The nanobody covers a patch of a Herbaspirillum helix-turn-helix transcriptional regulator made of helical segments and a short loop. This surface offers hydrophobic side chains, polar groups and exposed loop backbone.

Target sequence: MDSHKIAIGQRLRMIRLRMGISQNLFARALNTAPNHICQIERGRCVPGSRLLCLMREQFGIDITWLLSGHSASTSSSLLKREIAALVADYDRADANGKAFLIYTASFLAEGKEQKPGTIPTKKTGR

Starting nanobody: QVQLVESGGGLVQVGGSLRLSCVVSGSDSEPLVDGWYRQAPGKRREMVADIIRSGIEEYAGSVKGRFTISRDNAKKTSYLQMNNVKPEDTGVYYCRLFGEWLYWGQGTQVTVSS

This is the structural model for those sequences.
């Protein structure tokens, strides 16, 4: 058993069960046989490119996540949430608030210019 | 906030017909799946019918040929047409919708009298 195929099948099964639909309905929507979906979910084969396109097209499935277990934004998802929150606050602010946010961000960013040799670089560990 | 409101439930005689409606509010996007489930007293909730965005339908074997699911995208409404009803069709009928999340309605009672 290929562990990569098993993981893909488990993720596809999870997506299908989250939608609450049968393998039969899922297969019909993807123009394939229910047994084909069953075999993929059990890790016995992988979806081909045509099937992957239909998965994205019909159900909005994140194909990168399905195949790898990581979305395009996995490594930066926390940063993206923080930035999105900041943008939302900016968008809701009136003109004075927008100016204050820009001023404050600029002020803090200018203060980050480092003195030579004062802060050691740290590696991000796993 | 997404809300699903069922209507059209009630008392119906064996062999009769009833149409259930489910109106969706608070969603800007077209759902991927609309469905109807039912629960009889003391039993688990079971699928009755599903319809996906492309129009492909699936029915429980016990209702196939008697029930029809449909949807009206302009009214954001799904329908369950129940024909030739039987006593075993008695239960609480829930609509459900899958888009970004799975949503359920509050349920509507259908009672089939002999």

All structures and binding outcomes here are computed predictions, not assay measurements. Residues are numbered sequentially along each chain, not by an antibody scheme.

## Variant 1: I52V

I52V is classed as affinity-enhancing in the prediction and becomes the running best. In the binder's CDR2, Ile52 lies against target Leu25 and Ala29. Valine, one carbon smaller, keeps Leu25 and trades Ala29 for Phe59, which suggests that a shorter branched side chain fits this hydrophobic patch better.

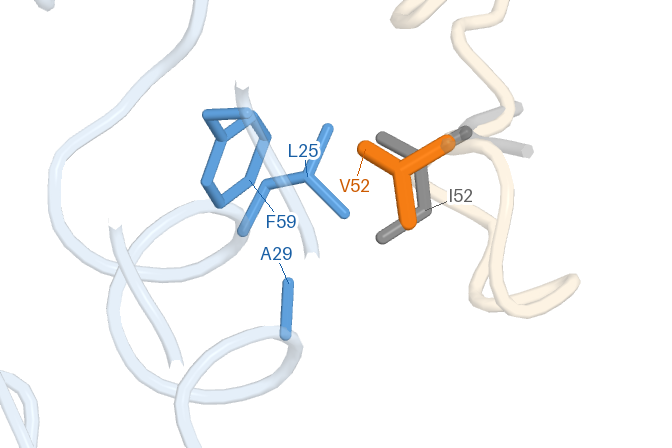
I52V with target Leu25, Ala29 and Phe59; the old side chain is gray, the new one orange and the target's residues blue. Only one of the repeated predictions is pictured each time, with dashes for its possible hydrogen bonds; the discussion ignores those that don't recur across predictions.

## Variant 2: S54N

With S54N, predicted binding is about unchanged relative to the running best, so serine stays. Ser54 in CDR2 only grazes target Gln58. Asparagine rests against Gln58 and hydrogen-bonds to both it and the Ala29 backbone. The new bonds may merely repay the cost of removing water from the amide.

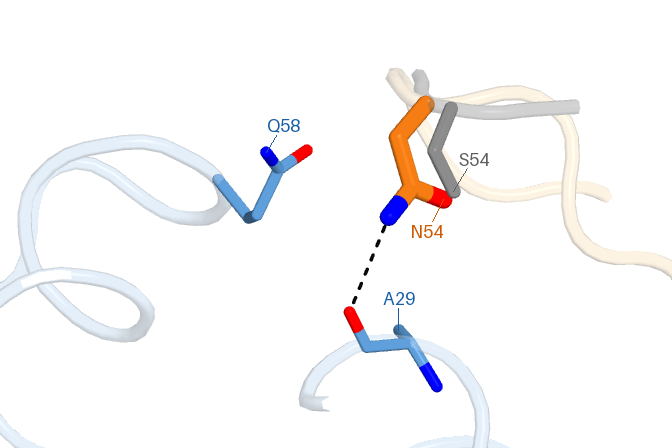
S54N with target Ala29 and Gln58.

## Variant 3: D50Y

What D50Y does is reduce predicted binding, and it is dropped. Asp50 in CDR2 sits against target Leu25, whereas tyrosine meets Met19, Ile21 and Phe59 in a different binding pose. The large ring probably cannot fit the original arrangement.

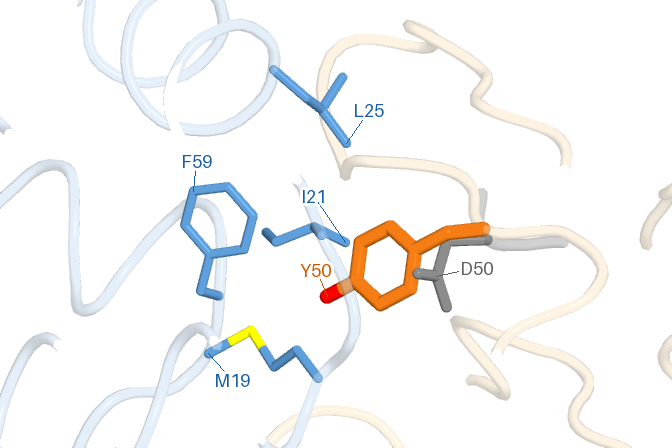
D50Y, the old binder overlaid on the new pose, with target Met19, Ile21, Leu25 and Phe59.

## Variant 4: E58Q + F98W

E58Q + F98W is predicted to be strongly affinity-reducing and is discarded. Glu58 in CDR2 hydrogen-bonds to target Ser22 and Asn24 and touches Leu25; neutral glutamine loses the Asn24 bond. In CDR3, tryptophan covers target Arg18 and Met19 as Phe98 does. Either the lost carboxylate or the bulkier ring could be responsible.

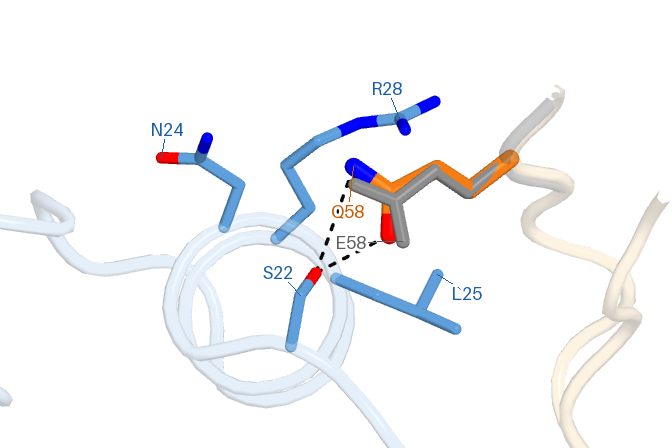
E58Q, the old binder overlaid on the new pose, with target Ser22, Asn24, Leu25 and Arg28.

## Variant 5: L102M

With L102M, modelled binding improves on the running best, and the substitution is kept. Leu102 in CDR3 hardly reaches target Arg18, while flexible, unbranched methionine settles against Met19. This hydrophobic contact seems to outweigh the loss of a hydrogen bond from the binder's framework Tyr37 to the target's Gly20 backbone.

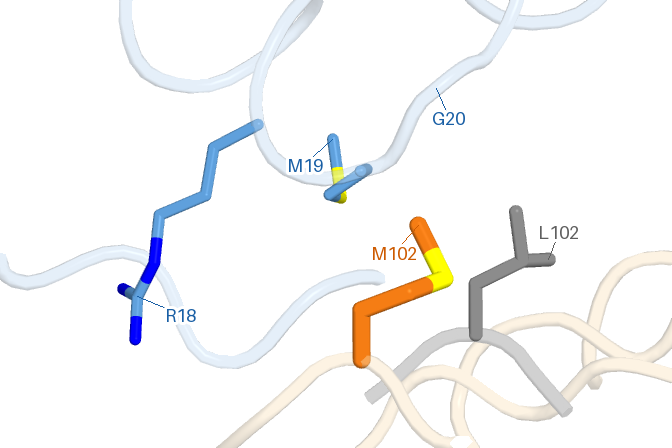
L102M with target Arg18, Met19 and Gly20.

## Variant 6: L32I + I56V

The effect of L32I + I56V is to boost predicted binding, and both carry forward. The pose shifts, but CDR1 residue 32 still meets target Phe59, and CDR2 residue 56 still meets Leu25 and Arg28. The reshaped side chains may fit more snugly, though neither can be credited alone.

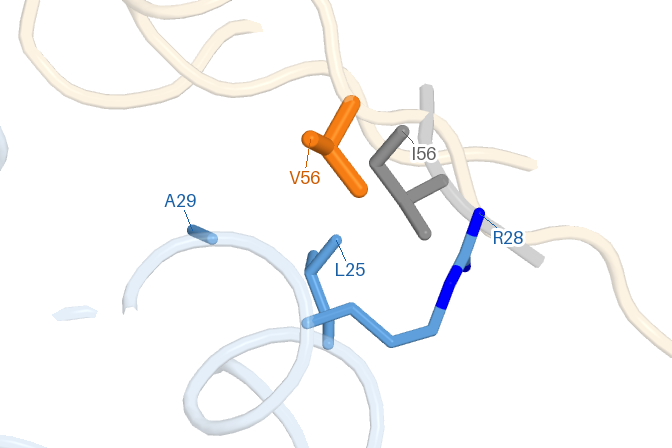
I56V with target Leu25, Arg28 and Ala29.

## Variant 7: R53S

R53S is computed to be strongly affinity-reducing, so arginine stays. Arg53 in CDR2 only brushes target Glu57 and Gln58, and serine makes no lasting contact. The binder also moves, and its Val52 loses target Phe59. Arginine may therefore help position the loop despite making so little direct contact.

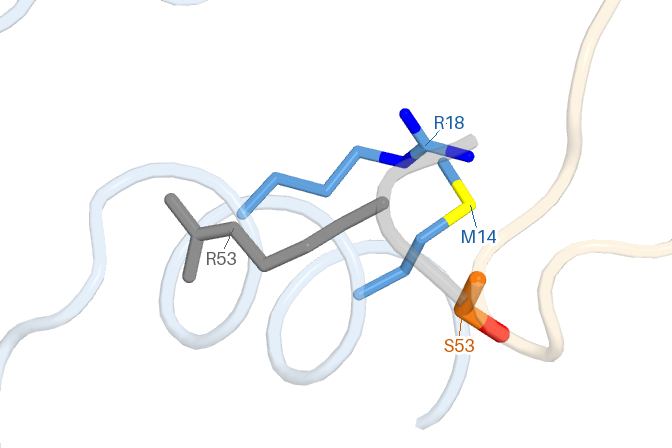
R53S, the old binder overlaid on the new pose, with target Met14 and Arg18.

## Variant 8: F98Y

With F98Y, expected binding stays about level with the running best, which retains Phe98. Either ring lies on target Arg18 and Met19, although the pose shifts. The added hydroxyl appears to be tolerated without contributing anything.

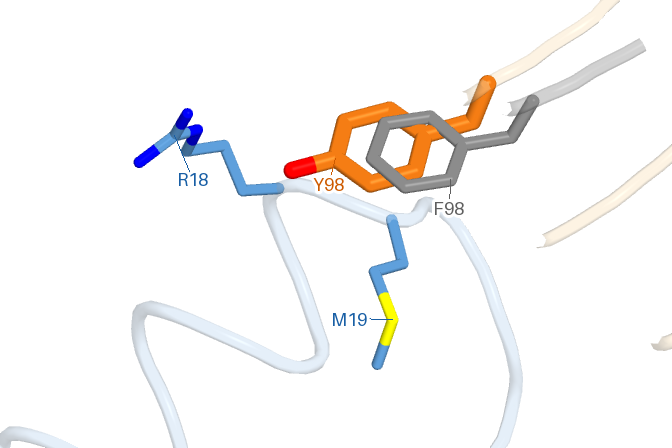
F98Y with target Arg18 and Met19.

## Variant 9: S54N

What S54N does on the current running best is leave predicted binding about as it was, and it is not adopted. Binder Ser54 now has a backbone hydrogen bond to target Gln58. Asparagine instead bonds to the Ala29 backbone and leans on Gln58, while a shift restores the bond from binder Tyr37 to target Gly20. These exchanges apparently balance out.

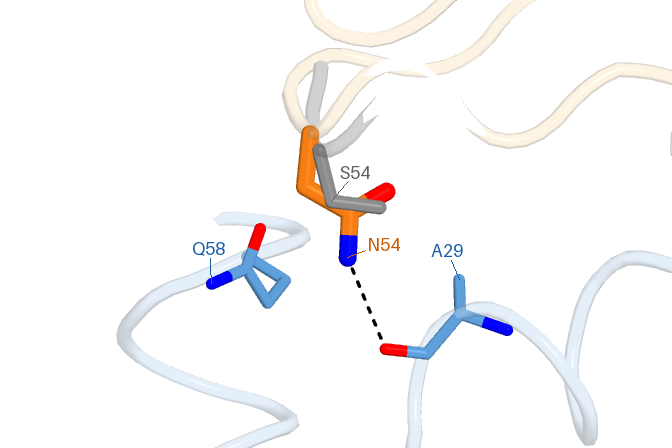
S54N with target Ala29 and Gln58.

## Variant 10: E57I

E57I is classed as roughly affinity-neutral in the prediction and is not kept. This CDR2 residue bonds to target Arg28 through its own backbone, which plausibly explains why a very different side chain is tolerated. As the pose shifts, binder Tyr37 regains target Gly20, while binder Asp50 leaves target Leu25.

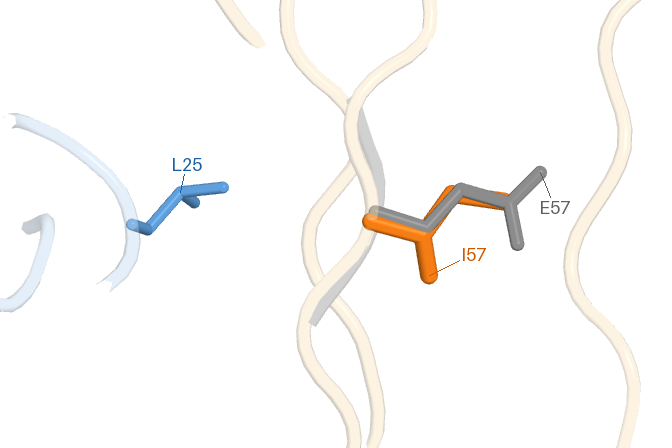
E57I with target Leu25.

## Variant 11: V52H + S54P

With V52H + S54P, predicted binding deteriorates sharply, and the running best stands. Beforehand, binder Val52 touches target Leu25 and Phe59, and the Ser54 backbone bonds to target Gln58. The variant has no reliable pose, so its contacts are unknown. Histidine may be too large and polar for the patch, or proline, rigid and lacking a backbone NH, may distort CDR2.

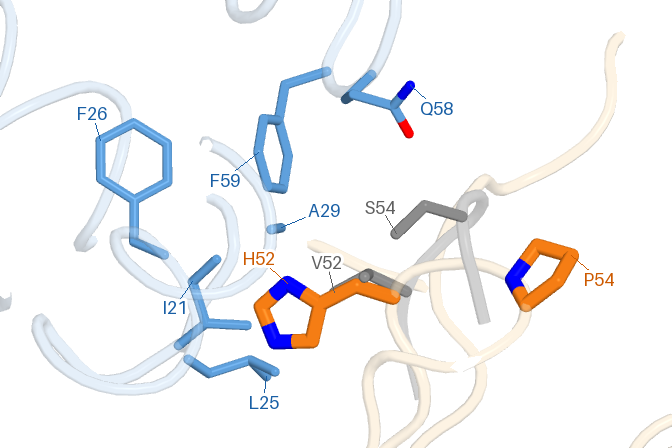
V52H + S54P overlaid on the earlier design's pose, with target Ile21, Leu25, Phe26, Ala29, Gln58 and Phe59.

## Variant 12: D50E

The effect of D50E is to weaken modelled binding, so the binder keeps Asp50. Glutamate preserves the charge and the contact with target Leu25, but the pose shifts. Taken with the tyrosine result, this suggests limited room for anything longer than aspartate.

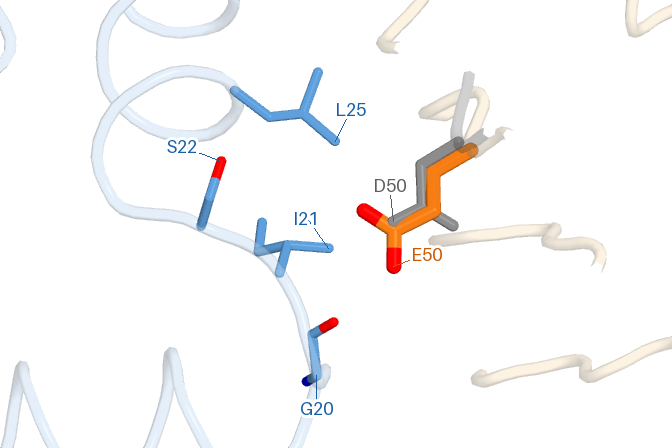
D50E with target Gly20, Ile21, Ser22 and Leu25.

## Variant 13: I32L + E58D

I32L + E58D is predicted to be affinity-reducing and is set aside. Binder residue 32 returns to leucine and still touches target Phe59. The shorter Asp58 keeps target Ser22 and Leu25 and gains a salt bridge to Arg28, but loses Asn24. The pose shifts, and binder Asp50 parts from Leu25. The missing Asn24 bond echoes variant 4, although the leucine may also contribute.

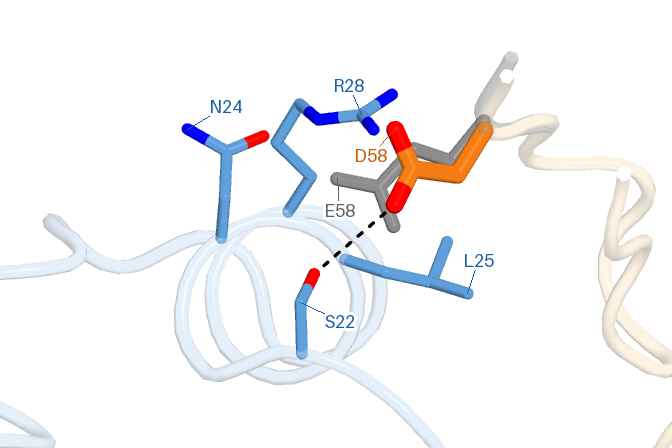
E58D with target Ser22, Asn24, Leu25 and Arg28.

## Variant 14: V52I

With V52I, computed binding falls below the running best, so valine stays. Isoleucine adds target Ala29 to Leu25 and Phe59, and binder Ser54 gains a hydrogen bond to target Gln58. However, the binder shifts and its Asp50 loses Leu25. As in variant 1, the smaller residue seems to fit better, even though here it touches fewer neighbours.

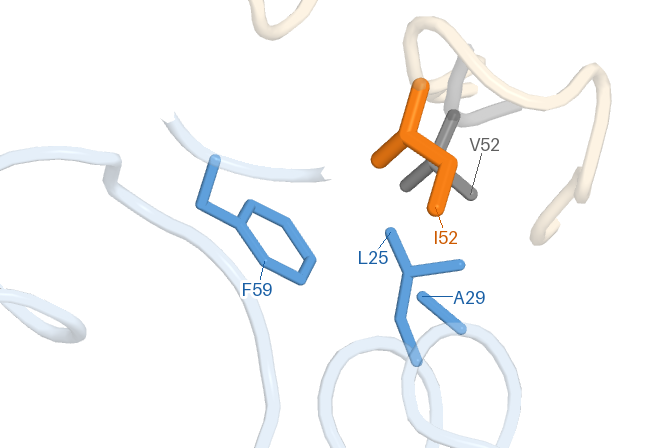
V52I with target Leu25, Ala29 and Phe59.

## Variant 15: S54K + E100F

What S54K + E100F does is greatly reduce predicted binding, and neither substitution is kept. In the running best, the Ser54 backbone bonds to target Gln58, while Glu100 in CDR3 has no stable target partner. The variant cannot be placed with confidence, so contacts do not explain the drop or show which substitution causes it.

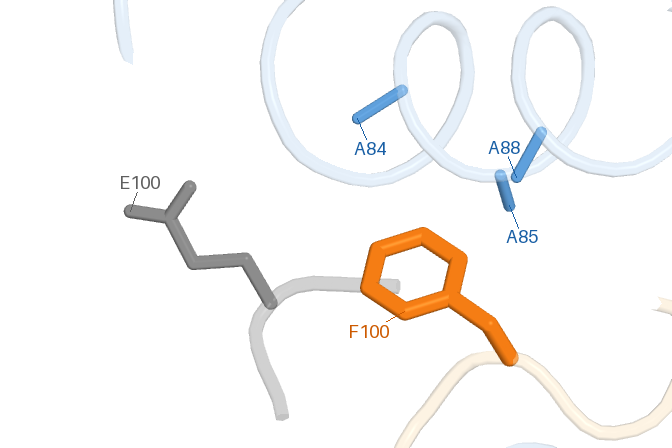
E100F overlaid on the earlier design's pose, with target Ala84, Ala85 and Ala88.

## Variant 16: R96F

R96F is classed as strongly affinity-reducing in the prediction and is rejected. Arg96 in CDR3 rests on target Gly20 and hydrogen-bonds to the backbone of Met19 and Gly20. A phenyl ring cannot donate those bonds, and no dependable pose emerges, suggesting that arginine anchors the binder here.

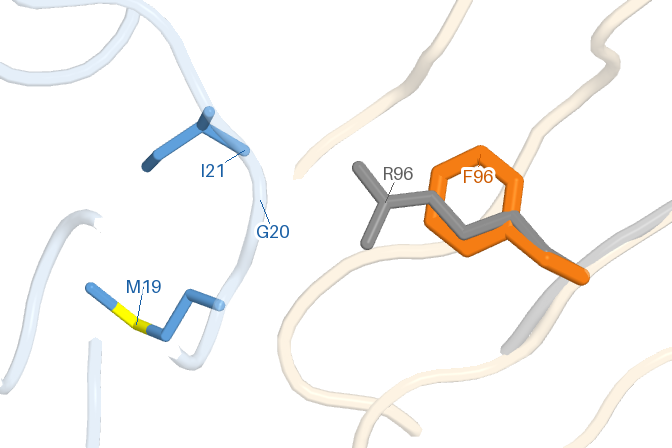
R96F overlaid on the earlier design's pose, with target Met19, Gly20 and Ile21.

## Overall best design

The best design is variant 6, carrying L32I + I52V + I56V + L102M. It is predicted to bind far better than the starting nanobody, and its interface is modelled with confidence.

Final sequence: QVQLVESGGGLVQVGGSLRLSCVVSGSDSEPIVDGWYRQAPGKRREMVADIVRSGVEEYAGSVKGRFTISRDNAKKTSYLQMNNVKPEDTGVYYCRLFGEWMYWGQGTQVTVSS

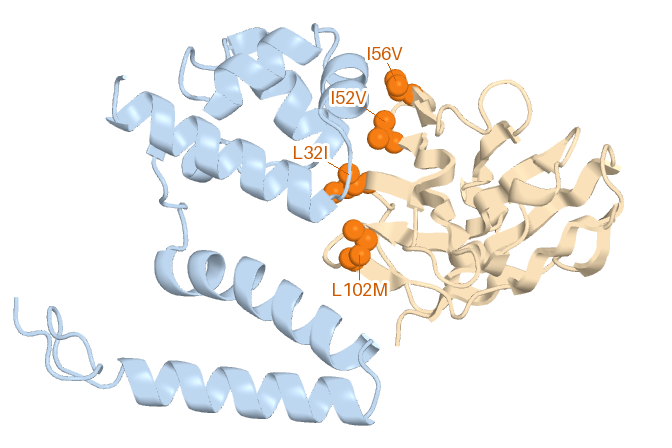
The whole final complex, with the target pale blue, the binder pale orange and side chains that differ from the start as orange spheres.

## What this target wants

The predictions favor compact, branched hydrophobic residues over target Ile21, Leu25 and Phe59: binder Val52, the jointly introduced Ile32 and Val56, and the unvaried Val33. Around target Arg18 and Met19, they favor phenylalanine or tyrosine at binder position 98 and methionine at 102.

For polar contacts, they favor binder Arg96 against the target's Met19 and Gly20 backbone, and probably Glu58 spanning target Ser22 and Asn24, although position 58 is never varied alone. The binder's short Asp50 and lightly contacting Arg53 are also worth keeping. Position 54 accepts serine or asparagine, and 57 glutamate or isoleucine.

The predictions disfavor larger side chains at binder positions 50 and 52, the tested replacements of Arg53 and Arg96, and the pairs V52H + S54P and S54K + E100F. An added hydrogen bond or salt bridge is not in itself a sign of stronger predicted binding.